Researcher: The target is small ribosomal subunit protein bS16 from the Parcubacteria group: MLTIRLQRVGRANDPNFRVVVVESKRAPRSGSFIEVLGSYNPRGKRTIQLKENRIRHWISHGAQTSATVHNLLVDAKIIEGKKRPV

The starting nanobody, numbered sequentially along its chain, is: QVQLQESGGGLVQAGGSLTLSCAVSGLTFSSLDMGWFRQAPGKEREFVAAINRILSYTYYTDSVKGRFTISRDNAKNTVFLQMNSLKPEDTAVYYCAANTKFTEVDLSREEAYPYWGQGTQVTVSS

The predicted pose of the binder on its target:
């Protein structure tokens, strides 16, 4: 099963996130992913970058989204739907 | 109609605590980044704290770190500011603000926030 989720990167006091697609809900190894689909830097000048065409590709091939990623994609107008509770 | 409505201000002794609330209506709350600002008499309004819509990541001005906690409850469309170990220099009108911009934004800047509450007075006596 393919899942699109946030992955924390960077130092403990300098959080940064990647949007990644990973294989299997049960046991992807920590840090293991197929492709980077975007980034989120919450500190200082907040930035969110999404690779829309790559995200649409993986969704069309059955990738599921975490609630957080689903909400990002709704806000970015990449998918339609109601925001999920997070 | 968009409304941001602060509450919970008041008079408190130094060392005391207050919780501010800001209820938001007229916008999809889970799509908002929220901020608190304050303006002391004779000073420019300054940033206090912000909370991102994504993972509720928080950001504080240095003078309140460890004493203040920003939080949000999306089910109640409300952002909170828990203020502990209050000092006389924390005396100010506190404003809640909302940002709707999705991508690049500096949440510590007033310019990031198109929507503002009316403010609530916090007075810390020595």
């Amino acid at each position: 099963m393919l899942t699109i989720r946030l992955q924390r990167v960077g130092r403990a006091n300098d959080p940064n996130f990647r949007v990644v697609v990973v294989e299997s809900k049960r046991a992807p190894r920590s840090g293991s992913f197929i492709e980077v689909l975007g980034s989120y830097n919450p500190r200082g000048k907040r930035t969110i970058q999404l690779k829309e065409n790559r995200i649409r590709h993986w969704i069309s091939h059955g990738a599921q989204t975490s609630a957080t990623v689903h909400n990002l994609l709704v806000d970015a107008k990449i998918i339609e739907g109601k925001k999920r509770p997070v | 109609q968009v409304q941001l409505q602060e509450s919970g201000g008041g008079l408190v002794q130094a060392g005391g605590s207050l919780t501010l609330s800001c209820a938001v209506s007229g916008l999809t709350f889970s799509s908002l980044d929220m901020g608190w600002f304050r303006q002391a008499p004779g000073k420019e309004r300054e940033f206090v704290a912000a909370i991102n819509r994504i993972l509720s990541y928080t950001y504080y001005t240095d003078s309140v770190k460890g004493r203040f906690t920003i939080s949000r409850d999306n089910a109640k469309n409300t952002v909170f500011l828990q203020m502990n170990s209050l000092k006389p220099e924390d005396t100010a009108v506190y404003y809640c603000a909302a940002n709707t911009k999705f991508t690049e934004v500096d949440l510590s800047r007033e310019e990031a926030y198109p929507y503002w509450g009316q403010g609530t007075q916090v007075t810390v006596s020595s």

Modeller: All structures and outcomes here are computed, not measured.

Researcher: Would arginine in place of the binder's Val105 be expected to raise or lower binding? This CDR3 valine rests against the target's Arg46, and their backbones hydrogen-bond.

Modeller: Lower it sharply, the prediction says. No reliable binding pose emerges, probably because the mutation puts a long, positive side chain beside another.

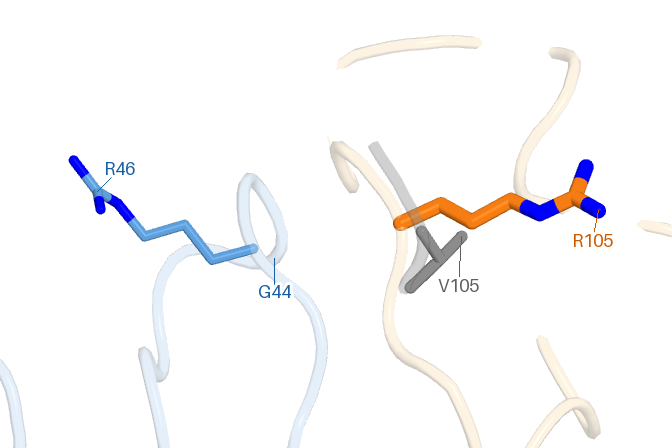
Arginine (orange) in place of the binder's Val105 (gray), with target residues Gly44 and Arg46 in blue. Only one of the repeated predictions is pictured each time, with dashes for its possible hydrogen bonds; only those that persist from model to model count as bonds in the text.

Researcher: Do methionine in place of Ser30 and aspartate in place of Tyr57 improve modelled recognition? In CDR1, Ser30 has a backbone hydrogen bond to the target's Lys83; in CDR2, Tyr57 lies against the target's Pro15 and Pro42.

Modeller: Yes, predicted recognition improves, and this variant becomes the reference, the design to beat. Met30 keeps the bond and adds packing against Lys83. Asp57 retains Pro42 and hydrogen-bonds to the target's Tyr40, while neighbouring CDR2 contacts rearrange. Neither mutation can be credited alone.

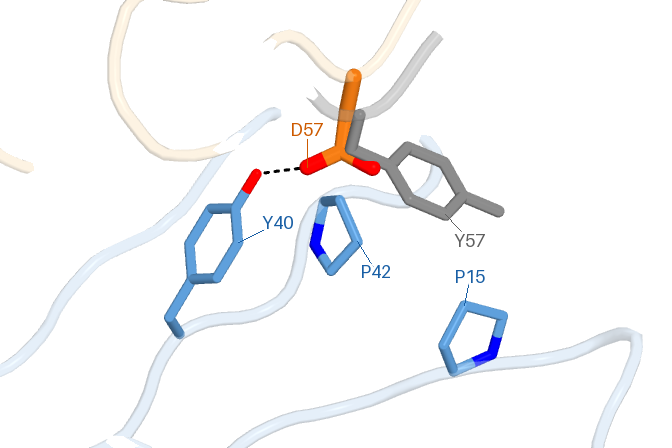
Aspartate in place of Tyr57, with target residues Pro15, Tyr40 and Pro42.

Researcher: I only have budget for improvements. Does leucine in place of Tyr59 qualify? The tyrosine touches the target's Pro42 and hydrogen-bonds to its backbone.

Modeller: It doesn't; predicted binding is flat. Leu59 makes no lasting contact, but the binder's Asn52 gains a hydrogen bond to the target's Arg46, which may compensate.

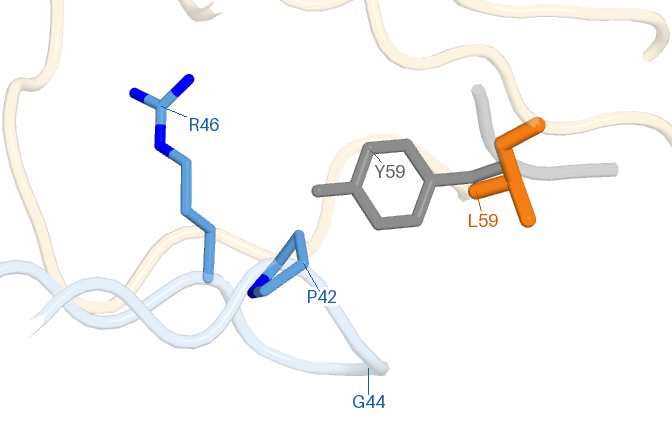
Leucine in place of Tyr59, with target residues Pro42, Gly44 and Arg46.

Researcher: Is the binder expected to be better with asparagine in place of Arg53 and isoleucine in place of Leu55? Arg53 sits near the target's Arg46 and salt-bridges to its Asp75; Leu55 nestles against its Leu6, Phe17 and Tyr40.

Modeller: No, it is predicted to be poorer. Asn53 offers Asp75 only a hydrogen bond, Ile55 loses Leu6, and the binder's Asp57 and Tyr59 shed contacts too. Lost charge, altered branching or both could be responsible.

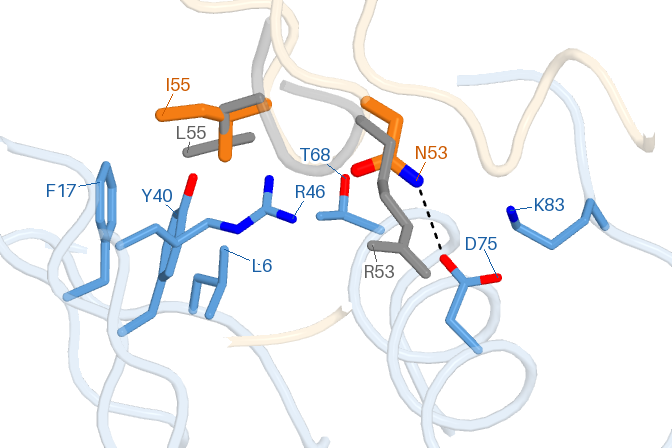
Asparagine in place of Arg53 and isoleucine in place of Leu55, with target residues including Leu6, Phe17, Tyr40 and Asp75.

Researcher: Is a variant with leucine in place of Met30, which touches the target's Lys83, predicted to bind less well than the reference?

Modeller: No, about as well in the prediction, so methionine stays. Leucine keeps the packing and backbone bond, suggesting that either hydrophobic side chain serves. The binder's Asn74 gains a hydrogen bond to the target's Val86 backbone, without evident benefit.

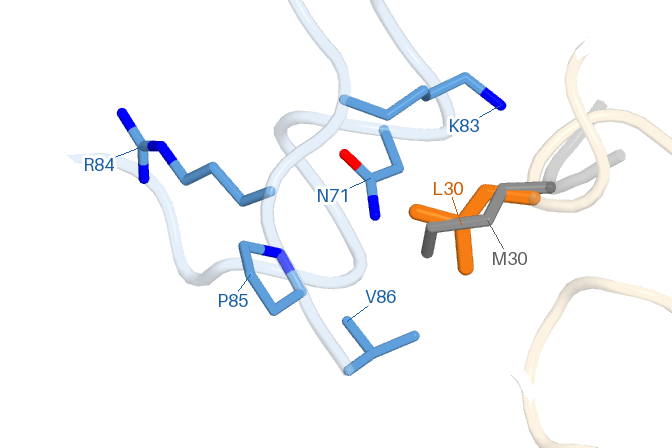
Leucine in place of Met30, with target residues including Lys83 and Val86.

Researcher: Would isoleucine in place of Thr103 raise or lower predicted binding? This CDR3 threonine only grazes the target's Arg46, Thr47 and Ile48.

Modeller: Neither; binding is expected to stay level. Ile103 forms a backbone-to-backbone hydrogen bond with Ile48, but the binder's Phe102 loses the target's Leu50, perhaps an even trade.

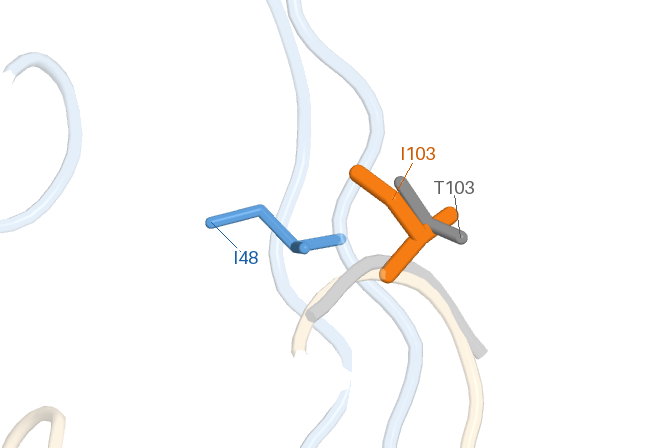
Isoleucine in place of Thr103, with target residue Ile48.

Researcher: Does tyrosine in place of Arg53, the salt-bridge partner of the target's Asp75, improve modelled recognition?

Modeller: No, predicted recognition worsens greatly, and no convincing complex forms. As with asparagine, the charge pair is gone, which suggests it is worth having despite the target's positive Arg46 nearby.

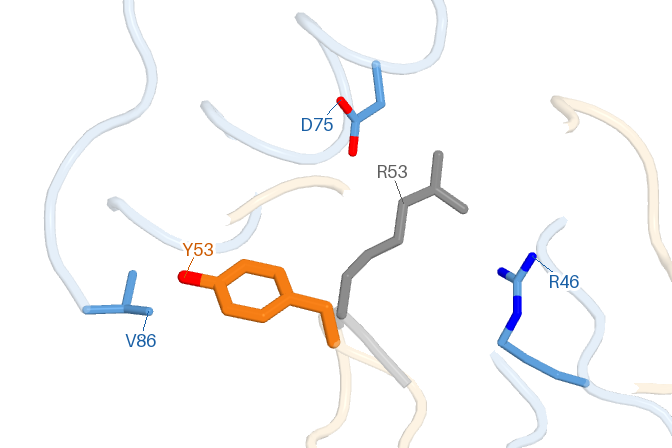
Tyrosine in place of Arg53, laid onto the reference pose, with target residues Arg46, Asp75 and Val86.

Researcher: Does leucine in place of Glu104, which leans on the target's Thr47, earn a place in my budget?

Modeller: It doesn't; computed binding goes down. Leucine merely brushes the target's Lys45, Arg46 and Thr47. An acidic side chain plausibly suits this positive stretch better.

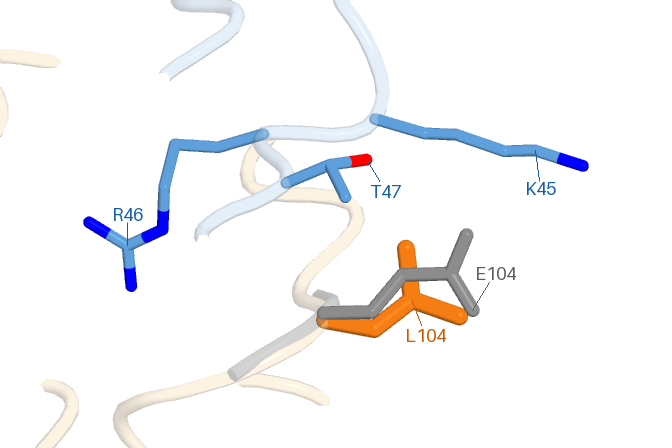
Leucine in place of Glu104, with target residues Lys45, Arg46 and Thr47.

Researcher: Is the version with aspartate in place of Asn52 expected to be a better binder? This CDR2 asparagine hydrogen-bonds to the target's Tyr40.

Modeller: Yes, it is predicted to be better, and becomes the reference. Asp52 keeps that bond, while the binder's Asp57 and Tyr59 lose contacts, so the contacts don't explain the gain. Attraction to the target's nearby Arg46 might, although no salt bridge from Asp52 appears in this variant.

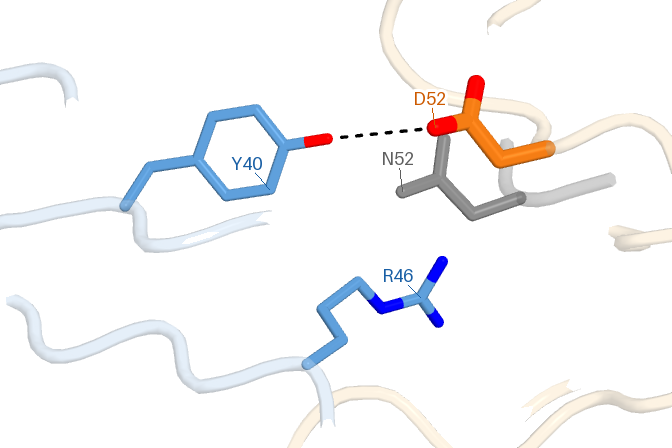
Aspartate in place of Asn52, with target residues Tyr40 and Arg46.

Researcher: Would a variant with glutamate in place of Asp33 and methionine in place of Phe102 be expected to bind less well? Asp33, in CDR1, salt-bridges to the target's Arg46. Phe102 has a backbone bond to that arginine and covers the target's Ile48, Leu50, Leu72, Asp75 and Ala76.

Modeller: Yes, far less well, by prediction. Both links to Arg46 survive, but Met102 misses Ile48 and Leu50, and the binder's Ile54 slips off Arg46. The ring may span this strand and helix better, though the longer acid could also contribute to the drop.

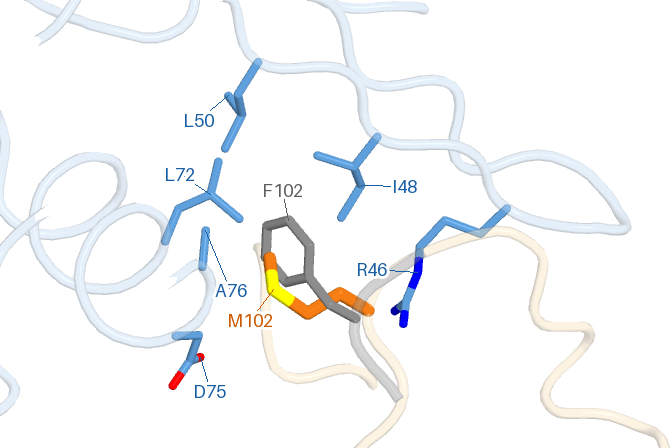
Methionine in place of Phe102, with target residues including Ile48, Leu50, Leu72 and Ala76.

Researcher: Would leucine in place of Ile54 be expected to raise or lower binding? This CDR2 isoleucine sits among the target's Tyr40, Arg46, Ile48 and Leu72.

Modeller: Lower it, according to the prediction. Leucine keeps Tyr40 and Leu72 but trades Arg46 and Ile48 for the target's Thr68. Since the two side chains are isomers, shape is the likely cause.

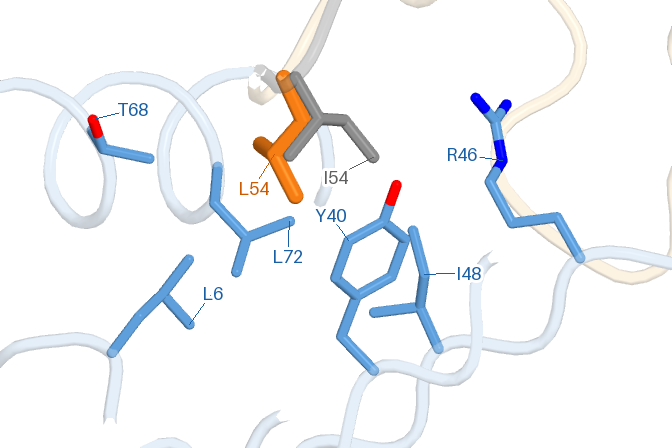
Leucine in place of Ile54, with target residues including Tyr40, Ile48, Thr68 and Leu72.

Researcher: Does asparagine in place of Thr103 improve predicted recognition? In the current reference, the threonine touches the target's Ile48 and hydrogen-bonds to its backbone.

Modeller: No, modelled recognition worsens. Asparagine makes the same contacts, so they offer no explanation. Its greater polarity may suit Ile48 less well.

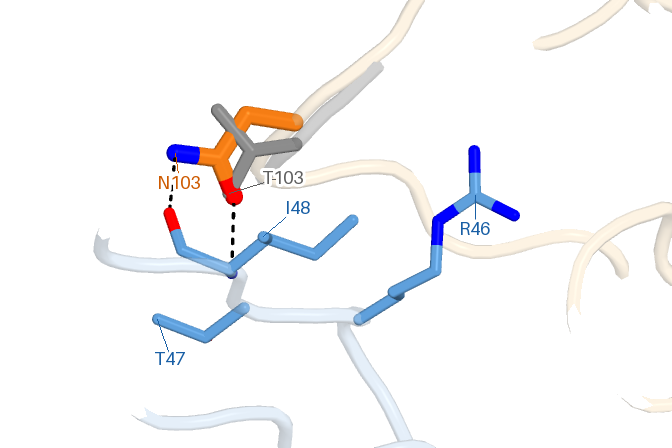
Asparagine in place of Thr103, with target residues Arg46, Thr47 and Ile48.

Researcher: At that same contact with the target's Ile48, does methionine in place of Thr103 qualify for the budget?

Modeller: It doesn't; expected binding is flat. Met103 lies against Ile48 and their backbones pair. The binder's Asp52 gains a salt bridge to the target's Arg46, and its Asp57 regains contacts. Possibly offsetting this, the binder's Phe102 loses the target's Leu50, and its Glu104 loses a backbone bond to Arg46.

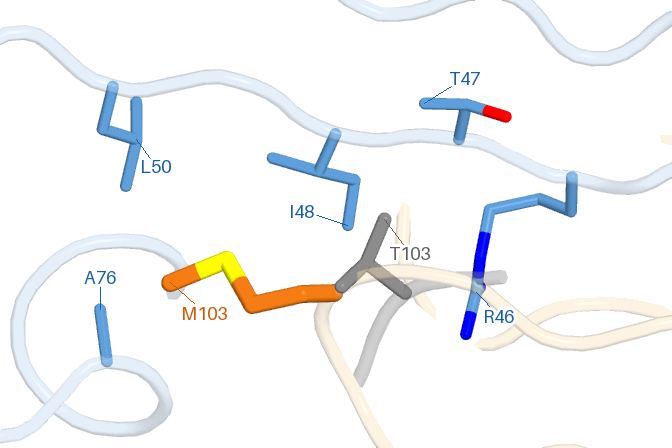
Methionine in place of Thr103, with target residues including Ile48, Leu50 and Ala76.

Researcher: Is tryptophan in place of Thr103, again beside the target's Ile48, expected to make a better binder than the reference?

Modeller: Yes, it is the better binder in the prediction, and is carried forward. Trp103 makes methionine's contacts, with much the same changes elsewhere, but also reaches the target's Leu50 and Ala76. That wider hydrophobic coverage probably sets it apart from the smaller side chains.

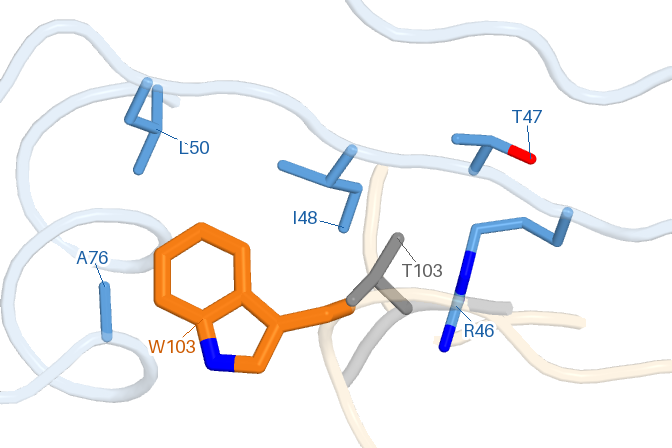
Tryptophan in place of Thr103, with target residues including Ile48, Leu50 and Ala76.

Researcher: Is a variant with phenylalanine in place of Asp33, which pairs with the target's Arg46, predicted to bind less well?

Modeller: Yes, predicted binding falls steeply, with no dependable pose. Exchanging a salt bridge for a bulky, neutral ring is the likely cause.

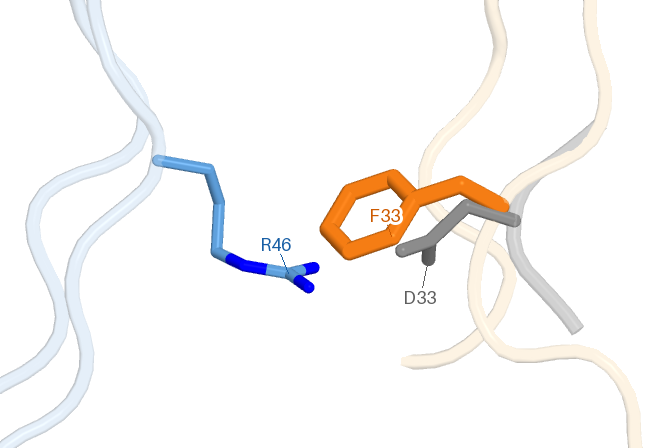
Phenylalanine in place of Asp33, laid onto the reference pose, with target residue Arg46.

Researcher: Would glutamine in place of Leu55 raise or lower computed binding? The leucine contacts the target's Leu6, Phe17 and Tyr40.

Modeller: It is expected to lower it greatly. The binder cannot be placed with confidence, probably because a polar amide is a poor match for this hydrophobic patch.

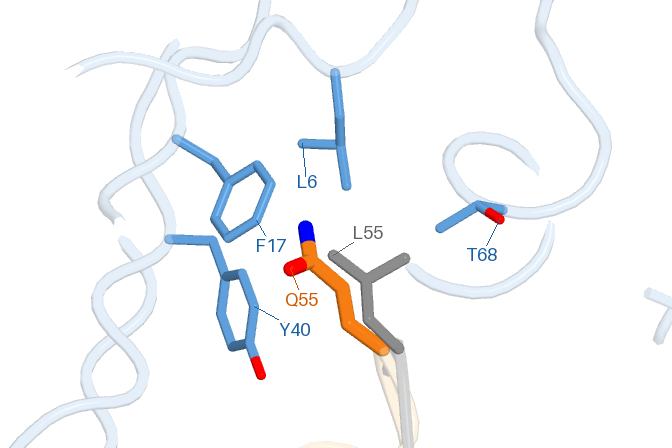
Glutamine in place of Leu55, laid onto the reference pose, with target residues Leu6, Phe17, Tyr40 and Thr68.

Researcher: Which design is best overall?

Modeller: The one carrying Met30, Asp52, Asp57 and Trp103. Its interface is confidently modelled, and it is predicted to bind far better than the start: QVQLQESGGGLVQAGGSLTLSCAVSGLTFMSLDMGWFRQAPGKEREFVAAIDRILSDTYYTDSVKGRFTISRDNAKNTVFLQMNSLKPEDTAVYYCAANTKFWEVDLSREEAYPYWGQGTQVTVSS

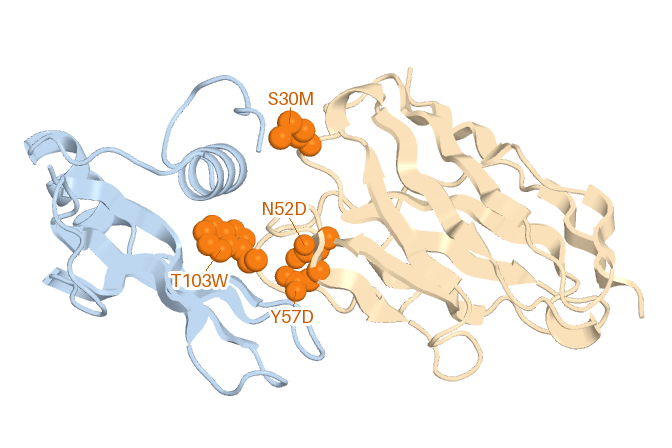
The final complex, with the target pale blue, the binder pale orange and side chains that differ from the start as orange spheres.

Researcher: What does this target want from a binder?

Modeller: The predictions favor matched charges around closely fitted hydrophobic side chains. The binder's Asp33 and Asp52 pair with the target's Arg46, Glu104 lies along the same positive stretch, and Arg53 pairs with the target's Asp75.

For packing, they favor the binder's Ile54 against the target's Tyr40, Ile48 and Leu72, and Leu55 against the target's Leu6, Phe17 and Tyr40. Large aromatics at binder positions 102 and 103 together cover the target's Ile48, Leu50, Leu72 and Ala76. The binder's Met30 and Asp57 are supported only as a pair, and positions 30 and 59 tolerate leucine.

They argue against arginine at binder position 105, removing the charges at 33, 53 or 104, and polar amides at 55 or 103. At 54, even the shift from isoleucine to leucine costs predicted binding.